User: How can a small helical binder cover a greasy patch on a MarR family transcriptional regulator while accommodating the charged side chains around it?

Target: MIRPMAASPGAELALLLLTGFHSMTDEVIAELAKRGHDGVRPVHEFALRAIDAGAETASDLGRRMDVSKQAAAKTITALQRLEYVVREADPDDARRKRLRVTPRGHEMMALGGELFDRVRDRWAAQIGDRRLKDLESDLARLTGRPPVGTDALARLDDGRPPEPE

Starting minibinder: MSEEERERDEQLLNAILGAESAYMGEKAKDLSPESRKEFERKERRFVRMVRRIYDSGDLRGNLGKIFINFMFLESDLEEMREEDEREREEE

Folding the sequences together gives this model.
Amino acid sequence: MIRPMAASPGAELALLLLTGFHSMTDEVIAELAKRGHDGVRPVHEFALRAIDAGAETASDLGRRMDVSKQAAAKTITALQRLEYVVREADPDDARRKRLRVTPRGHEMMALGGELFDRVRDRWAAQIGDRRLKDLESDLARLTGRPPVGTDALARLDDGRPPEPE
Amino acid sequence: MSEEERERDEQLLNAILGAESAYMGEKAKDLSPESRKEFERKERRFVRMVRRIYDSGDLRGNLGKIFINFMFLESDLEEMREEDEREREEE
């Protein structure tokens, strides 16, 4: 019998972190659906934030998120169907369209942020404010934070934060 | 890169790939044969990307990129699962 990699303590820790992420996002997505934003997945929010930060084309989005152009294009189609983005004629190249976030897209991002904060508050009620702040601090130390930039989910192209003291 | 840093990065690589395999494998169990073949192709692409990052010597500096691509892989899996379910219900 081949034993799955999930028996490794390191893989188990990685799965716990992933479970924590999904626990938060599943709750936010369910509540977004109740408030008129049905069909949202986390990749939609990540892509929408990248478009808001300046990704104007499928190629540009794919490069920024380091996914294939095909994956980026598929996500853009979903965002258009959800009415979060539109394509507009590029003033510098009439054969090209550029992406723009709609007011509905901005509404979804703002509401999503508020909903993530409410999930965080429920976690604080469960484990205590001090323990939650300690958890956040430990995760930040272990994973690094992005430098000052436009996308909290991506690192700057340099890729190396300074060593802490 | 020191030998010690290389060993730690190799352990991190194995943890990432092990977690991906366990997580996606469980969710992929119910895919149709056609959807599973397509998913496995996308999964191999993801694994190659992570290994390429490891080979470049900057696995830790690219954890965010790996995470985003994991999210896209998962989104594709969920779409395939939903499509398979709709096709069964239409029959």
């Amino acid at each position: 019998m081949i034993r799955p990699m999930a028996a490794s303590p390191g893989a188990e820790l990685a799965l716990l972190l992933l479970t924590g992420f999904h626990s938060m996002t599943d709750e936010v997505i369910a509540e977004l659906a109740k408030r008129g934003h049905d069909g949202v997945r986390p990749v939609h929010e990540f892509a929408l934030r990248a478009i808001d930060a300046g990704a104007e084309t499928a190629s540009d989005l794919g490069r920024r998120m380091d996914v294939s152009k095909q994956a980026a294009a598929k996500t853009i189609t979903a965002l258009q169907r959800l009415e979060y983005v539109v394509r507009e004629a590029d003033p510098d190249d009439a054969r090209r369209k550029r992406l723009r976030v709609t007011p509905r897209g901005h509404e979804m991002m703002a509401l999503g942020g508020e909903l993530f904060d409410r999930v965080r508050d429920r976690w604080a009620a469960q484990i205590g404010d001090r323990r939650l702040k300690d958890l956040e601090s430990d995760l930040a130390r272990l994973t690094g934070r992005p430098p000052v930039g436009t996308d909290a989910l991506a690192r700057l192209d340099d890729g190396r934060p300074p060593e802490p003291e | 890169m020191s030998e010690e840093e290389r060993e730690r990065d190799e352990q991190l690589l194995n943890a990432i790939l092990g977690a991906e395999s366990a997580y996606m494998g469980e969710k992929a169990k119910d895919l149709s044969p056609e959807s599973r073949k397509e998913f496995e192709r996308k999964e191999r692409r993801f694994v190659r990307m992570v290994r390429r990052i490891y080979d470049s010597g900057d696995l830790r500096g690219n954890l965010g990129k790996i995470f985003i691509n994991f999210m896209f892989l998962e989104s594709d899996l969920e779409e395939m699962r939903e499509e398979d379910e709709r096709e069964r219900e239409e029959e």

Expert: It begins with binder helix 3 laying F67, I68, M71 and F72 across the target's F21, V43, F46 and M65, while its acids pair with target R41 and K74. Helix 1 adds Y23 against target L18 and H22. All structures and outcomes here come from comparing computed models, not from measurement.

User: What does S21G/I68M do?

Expert: The modelled interface improves, and this becomes the baseline. Binder position 21 makes no lasting contact either way. I68 meets only target M65, whereas methionine also reaches F46 and V67. Its longer, flexible chain plausibly fits the patch better, though neither swap is tested alone.

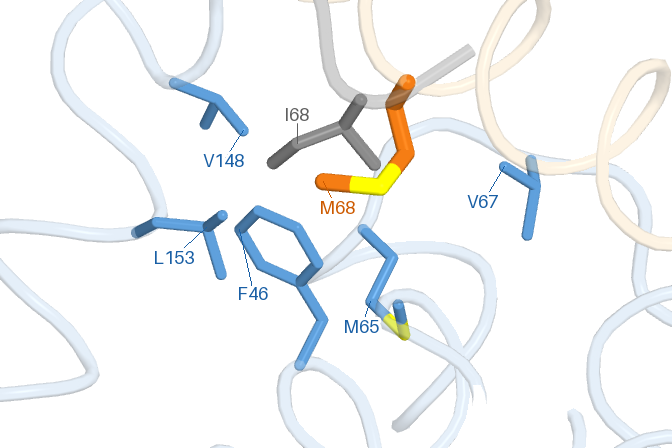
I68M near target F46, M65 and V67, with the old side chain gray, the new orange and target residues blue. Dashes in these pictures mark polar contacts in a single prediction; the description keeps to bonds found in a majority of the models.

User: And S75Y/E82W?

Expert: The prediction is level, so the baseline stays. Serine touches target V43; tyrosine adds R41 and a hydrogen bond to H44. Tryptophan, however, forfeits E82's salt bridge to target R41. Gain and loss may cancel as the binder shifts.

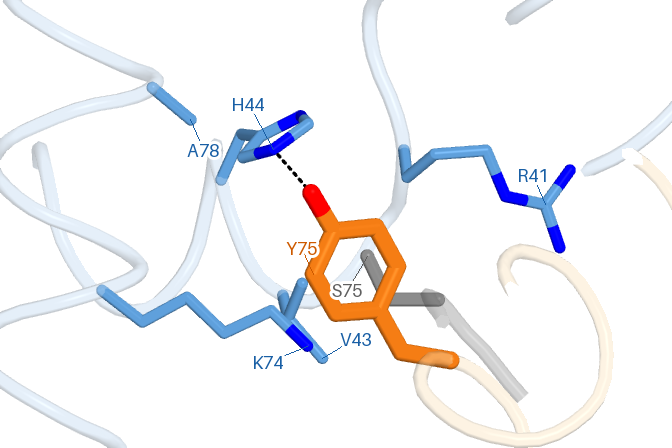
S75Y beside target R41, V43 and H44.

User: What about G64V/S75F?

Expert: It comes out far behind in the prediction. G64 grazes target P147 and V148, and S75 rests on target V43, but the variant cannot be placed reliably. Crowding is only a guess, especially as tyrosine was accommodated at 75.

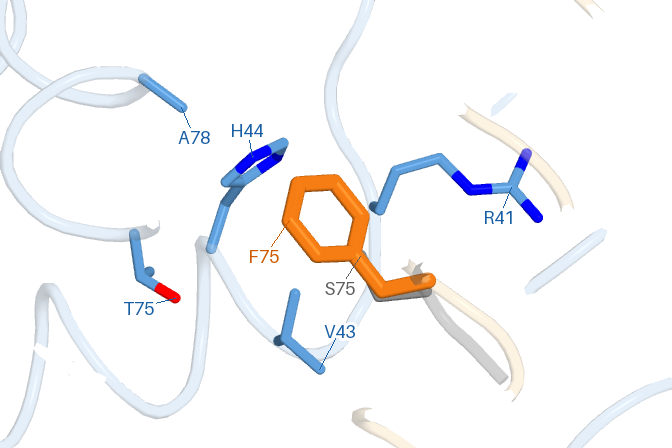
S75F near target R41, V43 and H44.

User: How does Y23R/N69F/E79Q fare?

Expert: This step is predicted to destabilize the complex greatly, leaving no dependable arrangement. It removes the ring against target L18 and H22, the amide bonded to target D66's backbone, and the charge paired with target K74. Any of these could matter.

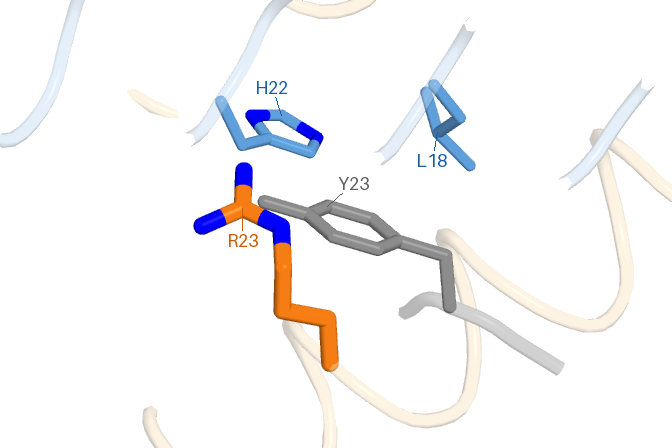
Y23R beside target L18 and H22.

User: What comes of A15V/F67D?

Expert: The modelled interface holds about even. Valine reaches target G10, where the baseline's alanine has no stable partner, while aspartate gives up F67's contact with target F21. The binder moves and its M71 meets target F46, perhaps compensating. Neither swap is kept.

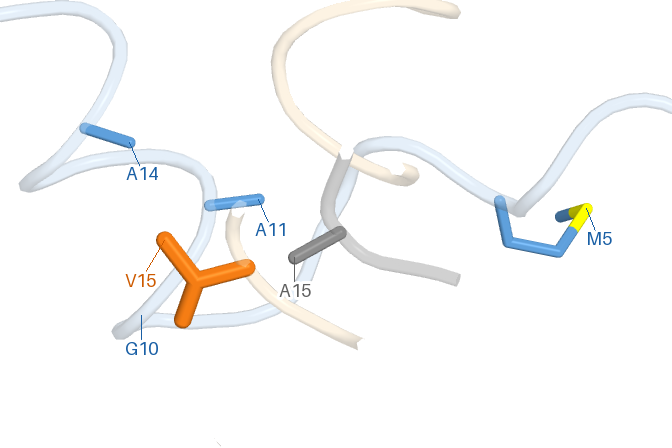
A15V near target G10, A11 and A14.

User: And Y23R/S75G?

Expert: The modelled interface deteriorates sharply. Arginine only brushes target H22, losing tyrosine's packing and hydrogen bond, and glycine leaves target V43. Binder F70 and E74 also lose target L18 and H22, respectively. Arginine may suit that partly greasy surface poorly, and glycine may loosen helix 3.

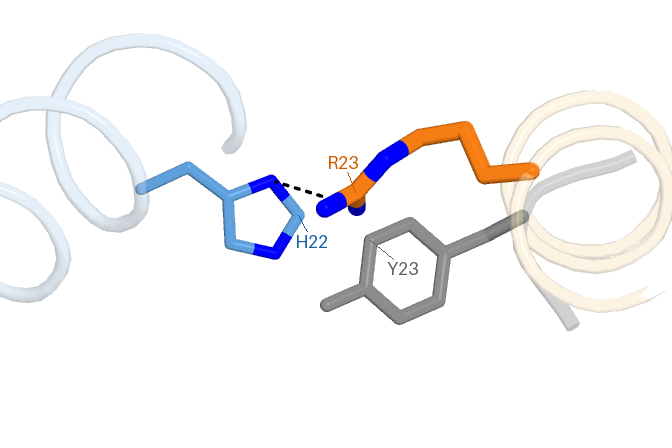
Y23R near target H22, with the old binder overlaid on the new pose.

User: What happens with F67W/N69D?

Expert: The pair comes out behind in the prediction. Tryptophan keeps target F21 and adds L18, but aspartate loses N69's hydrogen bond to target D66's backbone. Binder K65 picks up a bond there, yet placing one acid near another may cost more.

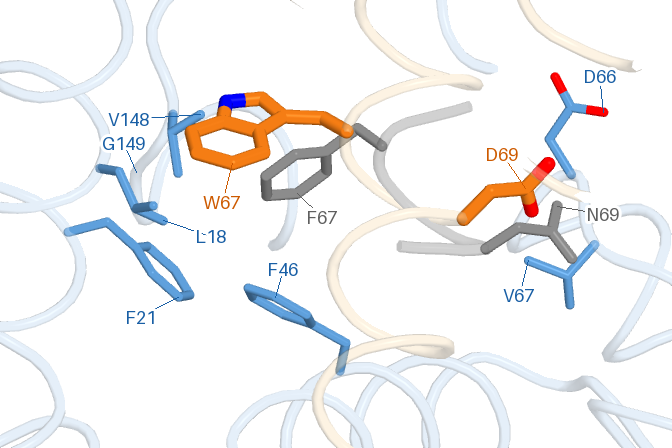
F67W/N69D with target L18, F21, D66 and V67.

User: How about A15R/F67M/E79K?

Expert: A large destabilization is predicted, with no trustworthy placement. A15 has no regular contact to lose, but F67 lies against target F21 and E79 pairs with target K74. Lysine at 79 could repel that partner, although three simultaneous swaps obscure the cause.

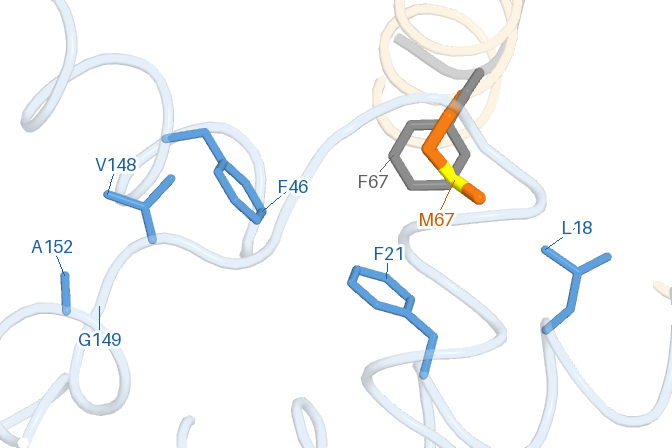
F67M near target L18, F21 and F46.

User: What does K65Y/E79W give?

Expert: It falls far behind in the prediction. In the baseline, K65 lies against target D66 and E79 bridges to target K74. The new contacts are uncertain, but trading two complementary charges for bulky rings plausibly suits this polar rim badly.

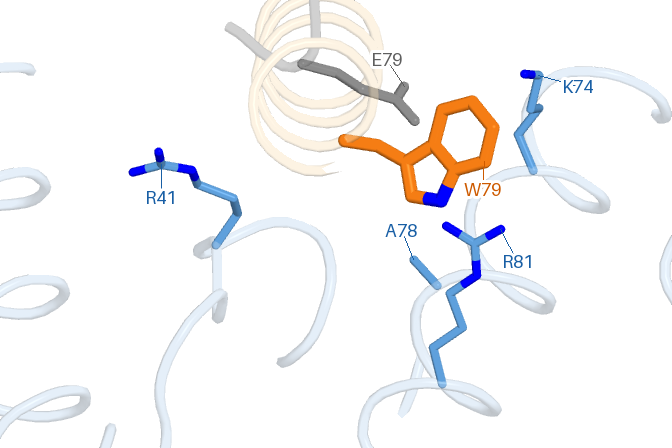
E79W near target R41, K74 and R81.

User: And D76A/E78N?

Expert: These swaps are predicted to destabilize the complex. Alanine cannot make D76's salt bridge to target K74, while position 78 skims target R41 before and after. The lost bridge seems the likelier cause, though the binder also shifts.

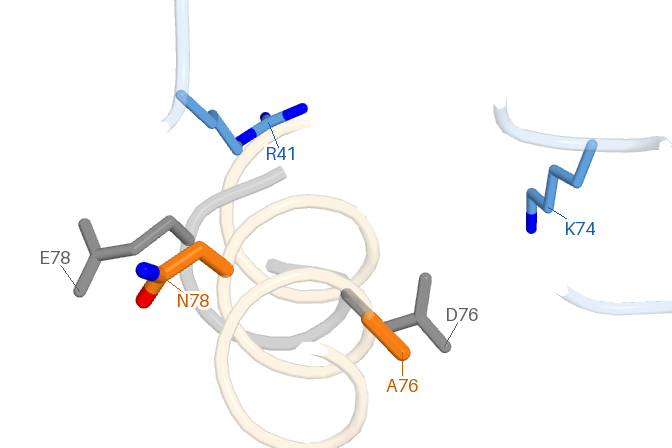
D76A/E78N beside target R41 and K74.

User: What follows from N14Y/G64N/M71W?

Expert: The modelled interface deteriorates. Y14 firms up a faint contact with target M5, N64 finds target P161, and W71 adds target F46 to F21 and P42. But the binder moves, separating its M68 from target V67 and its E74 from target H22. Added bulk may displace useful contacts elsewhere.

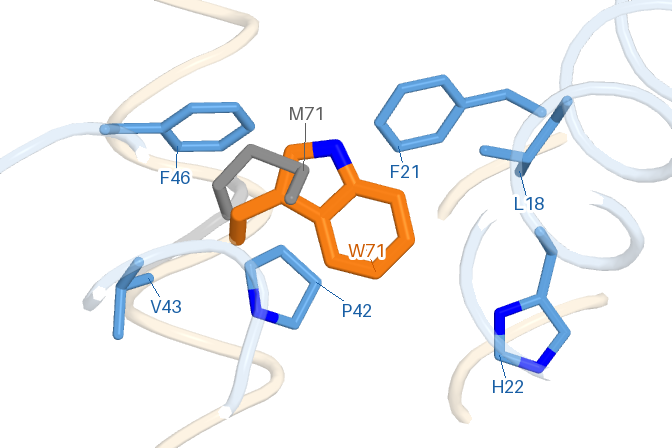
M71W among target F21, H22, P42 and F46.

User: How does M71L/E79D do?

Expert: It comes out ahead in the prediction and becomes the baseline. Leucine keeps target F21 and exchanges P42 for F46. The shorter acid bridges to both target R41 and K74, where glutamate reaches only K74. Binder S75 leaves target V43 to hydrogen-bond with R41, which binder E78 now lies against too. This polar network may explain the gain, but leucine's share cannot be separated.

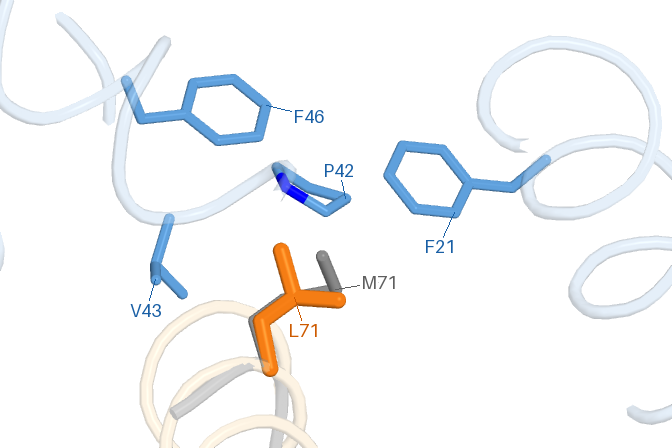
M71L among target F21, P42, V43 and F46.

User: What about K65R/N69L?

Expert: The complex is predicted to be much less stable. Arginine adds a salt bridge to the existing contact with target D66, but leucine cannot make N69's bond to that residue's backbone, and binder M68 slips off target V67. Every step replacing N69 has fallen behind, suggesting that its amide matters, though it never changes alone.

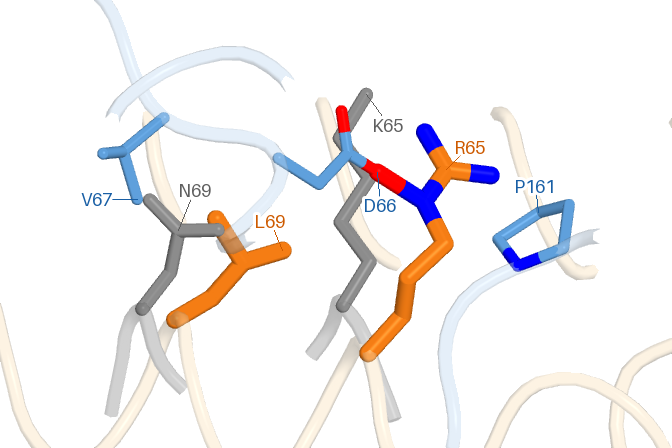
K65R/N69L beside target D66 and V67.

User: And Y23V/E43D?

Expert: The prediction hardly moves, and the baseline stands. Valine retains target L18 but loses tyrosine's contacts with H22; binder position 43, on helix 2, has no partner either way. Nonpolar packing may therefore matter more at 23 than the hydrogen bond, which also fits the arginine results.

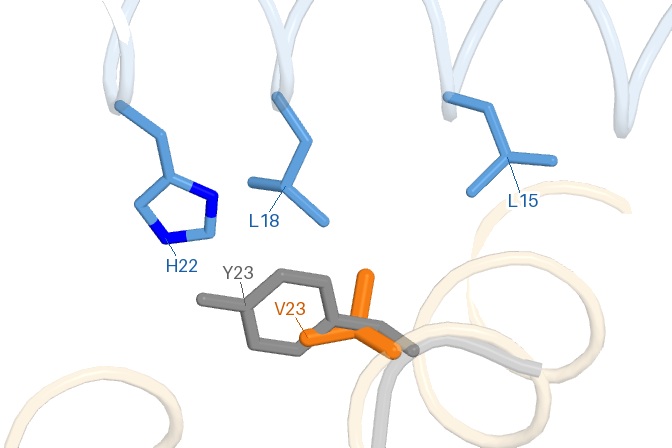
Y23V near target L15, L18 and H22.

User: What does E34K/G64K/F72V do?

Expert: This step is predicted to stabilize the complex, and all three swaps enter the baseline. Position 34 stays out of contact, while K64 gains a hydrogen bond to the backbone of target R64. V72 keeps target V67 and A71 but gives up V43 and M65. The binder resettles, bringing A15, F67 and F70 onto target A11, F46 and H22, respectively, while its M68 and E74 lose some packing. The new bond, the smaller side chain or both could favor this seating.

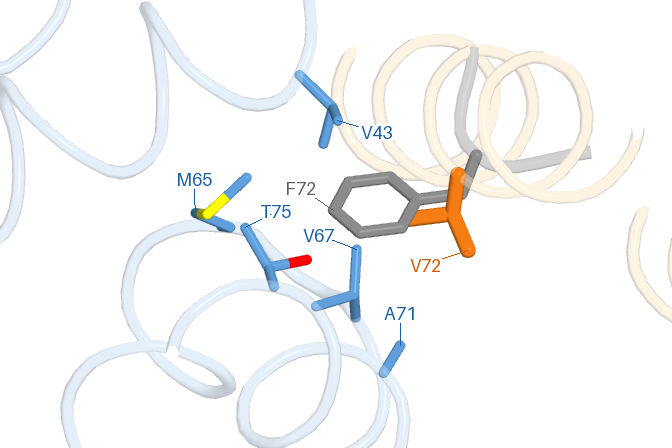
F72V among target V43, M65, V67 and A71.

User: How about R8A/E91Q?

Expert: The outcome is a predicted tie, so neither is kept. Neither position, in helix 1 or at the binder's tail, engages the target before or after. A shift brings binder A19 onto target A14 and binder E74 onto target H22, without evident benefit.

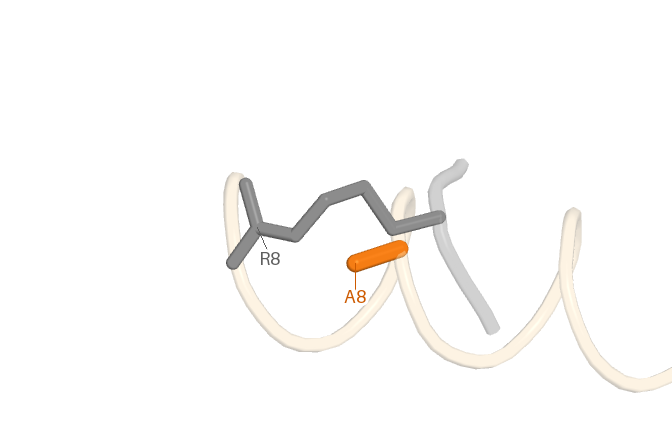
R8A, with no target residue close enough to draw.

User: And K27R/D30G/R36L?

Expert: The modelled interface is essentially unchanged in quality, and the baseline stays. R27 forms a salt bridge with target D26 that lysine lacks, while positions 30 and 36 remain unengaged. The contacts do not explain why the bridge brings no gain.

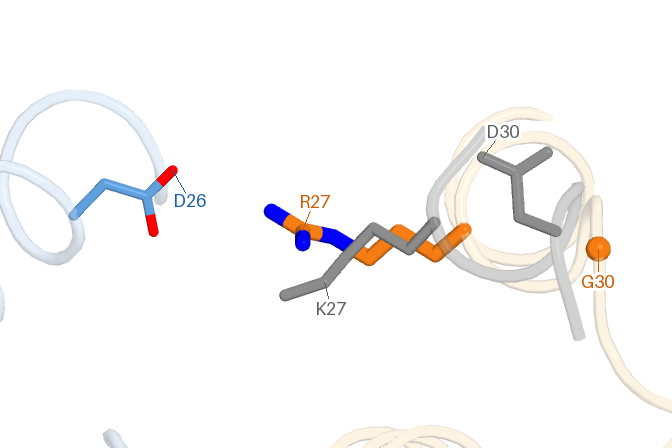
K27R/D30G with target D26.

User: Which design is best overall, and what does this target want?

Expert: The design carrying S21G/E34K/G64K/I68M/M71L/F72V/E79D comes out far ahead of the start, with a confidently predicted interface.

Its sequence: MSEEERERDEQLLNAILGAEGAYMGEKAKDLSPKSRKEFERKERRFVRMVRRIYDSGDLRGNLKKIFMNFLVLESDLEDMREEDEREREEE

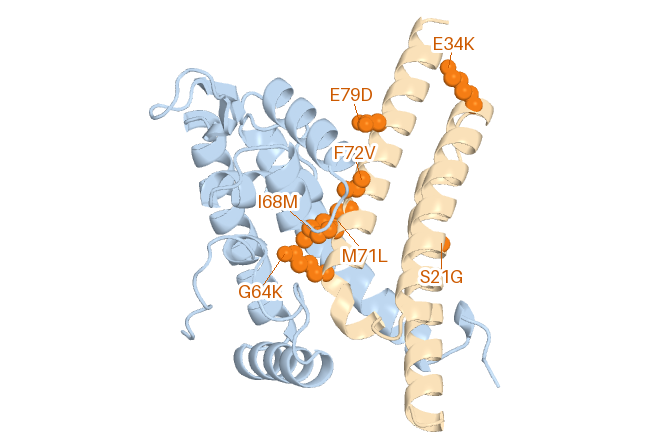
The final complex, with the target pale blue, the binder pale orange and side chains changed from the start as orange spheres.

The predictions favor a nonpolar face of moderate bulk on binder helix 3, with M68, L71 and V72 covering the target's patch from F21 and F46 to V67 and A71. Binder F67 joins them but appears replaceable. Beside them, F70 and a tyrosine or valine at 23 cover target L18, and binder E74 hydrogen-bonds to target H22.

At the rim, they favor binder K64 and N69 as hydrogen-bond donors to the target's backbone, and K65 beside target D66. Binder S75 and the acids D76, E78, D79 and E82 complement target R41 and K74.

They disfavor designs that replace N69, remove the negative charge at 76 or 79, or put arginine at 23 or tryptophan at 71, though each lesson is inferred from combined swaps. An extra contact seems worth little if making it disturbs the rest of the interface.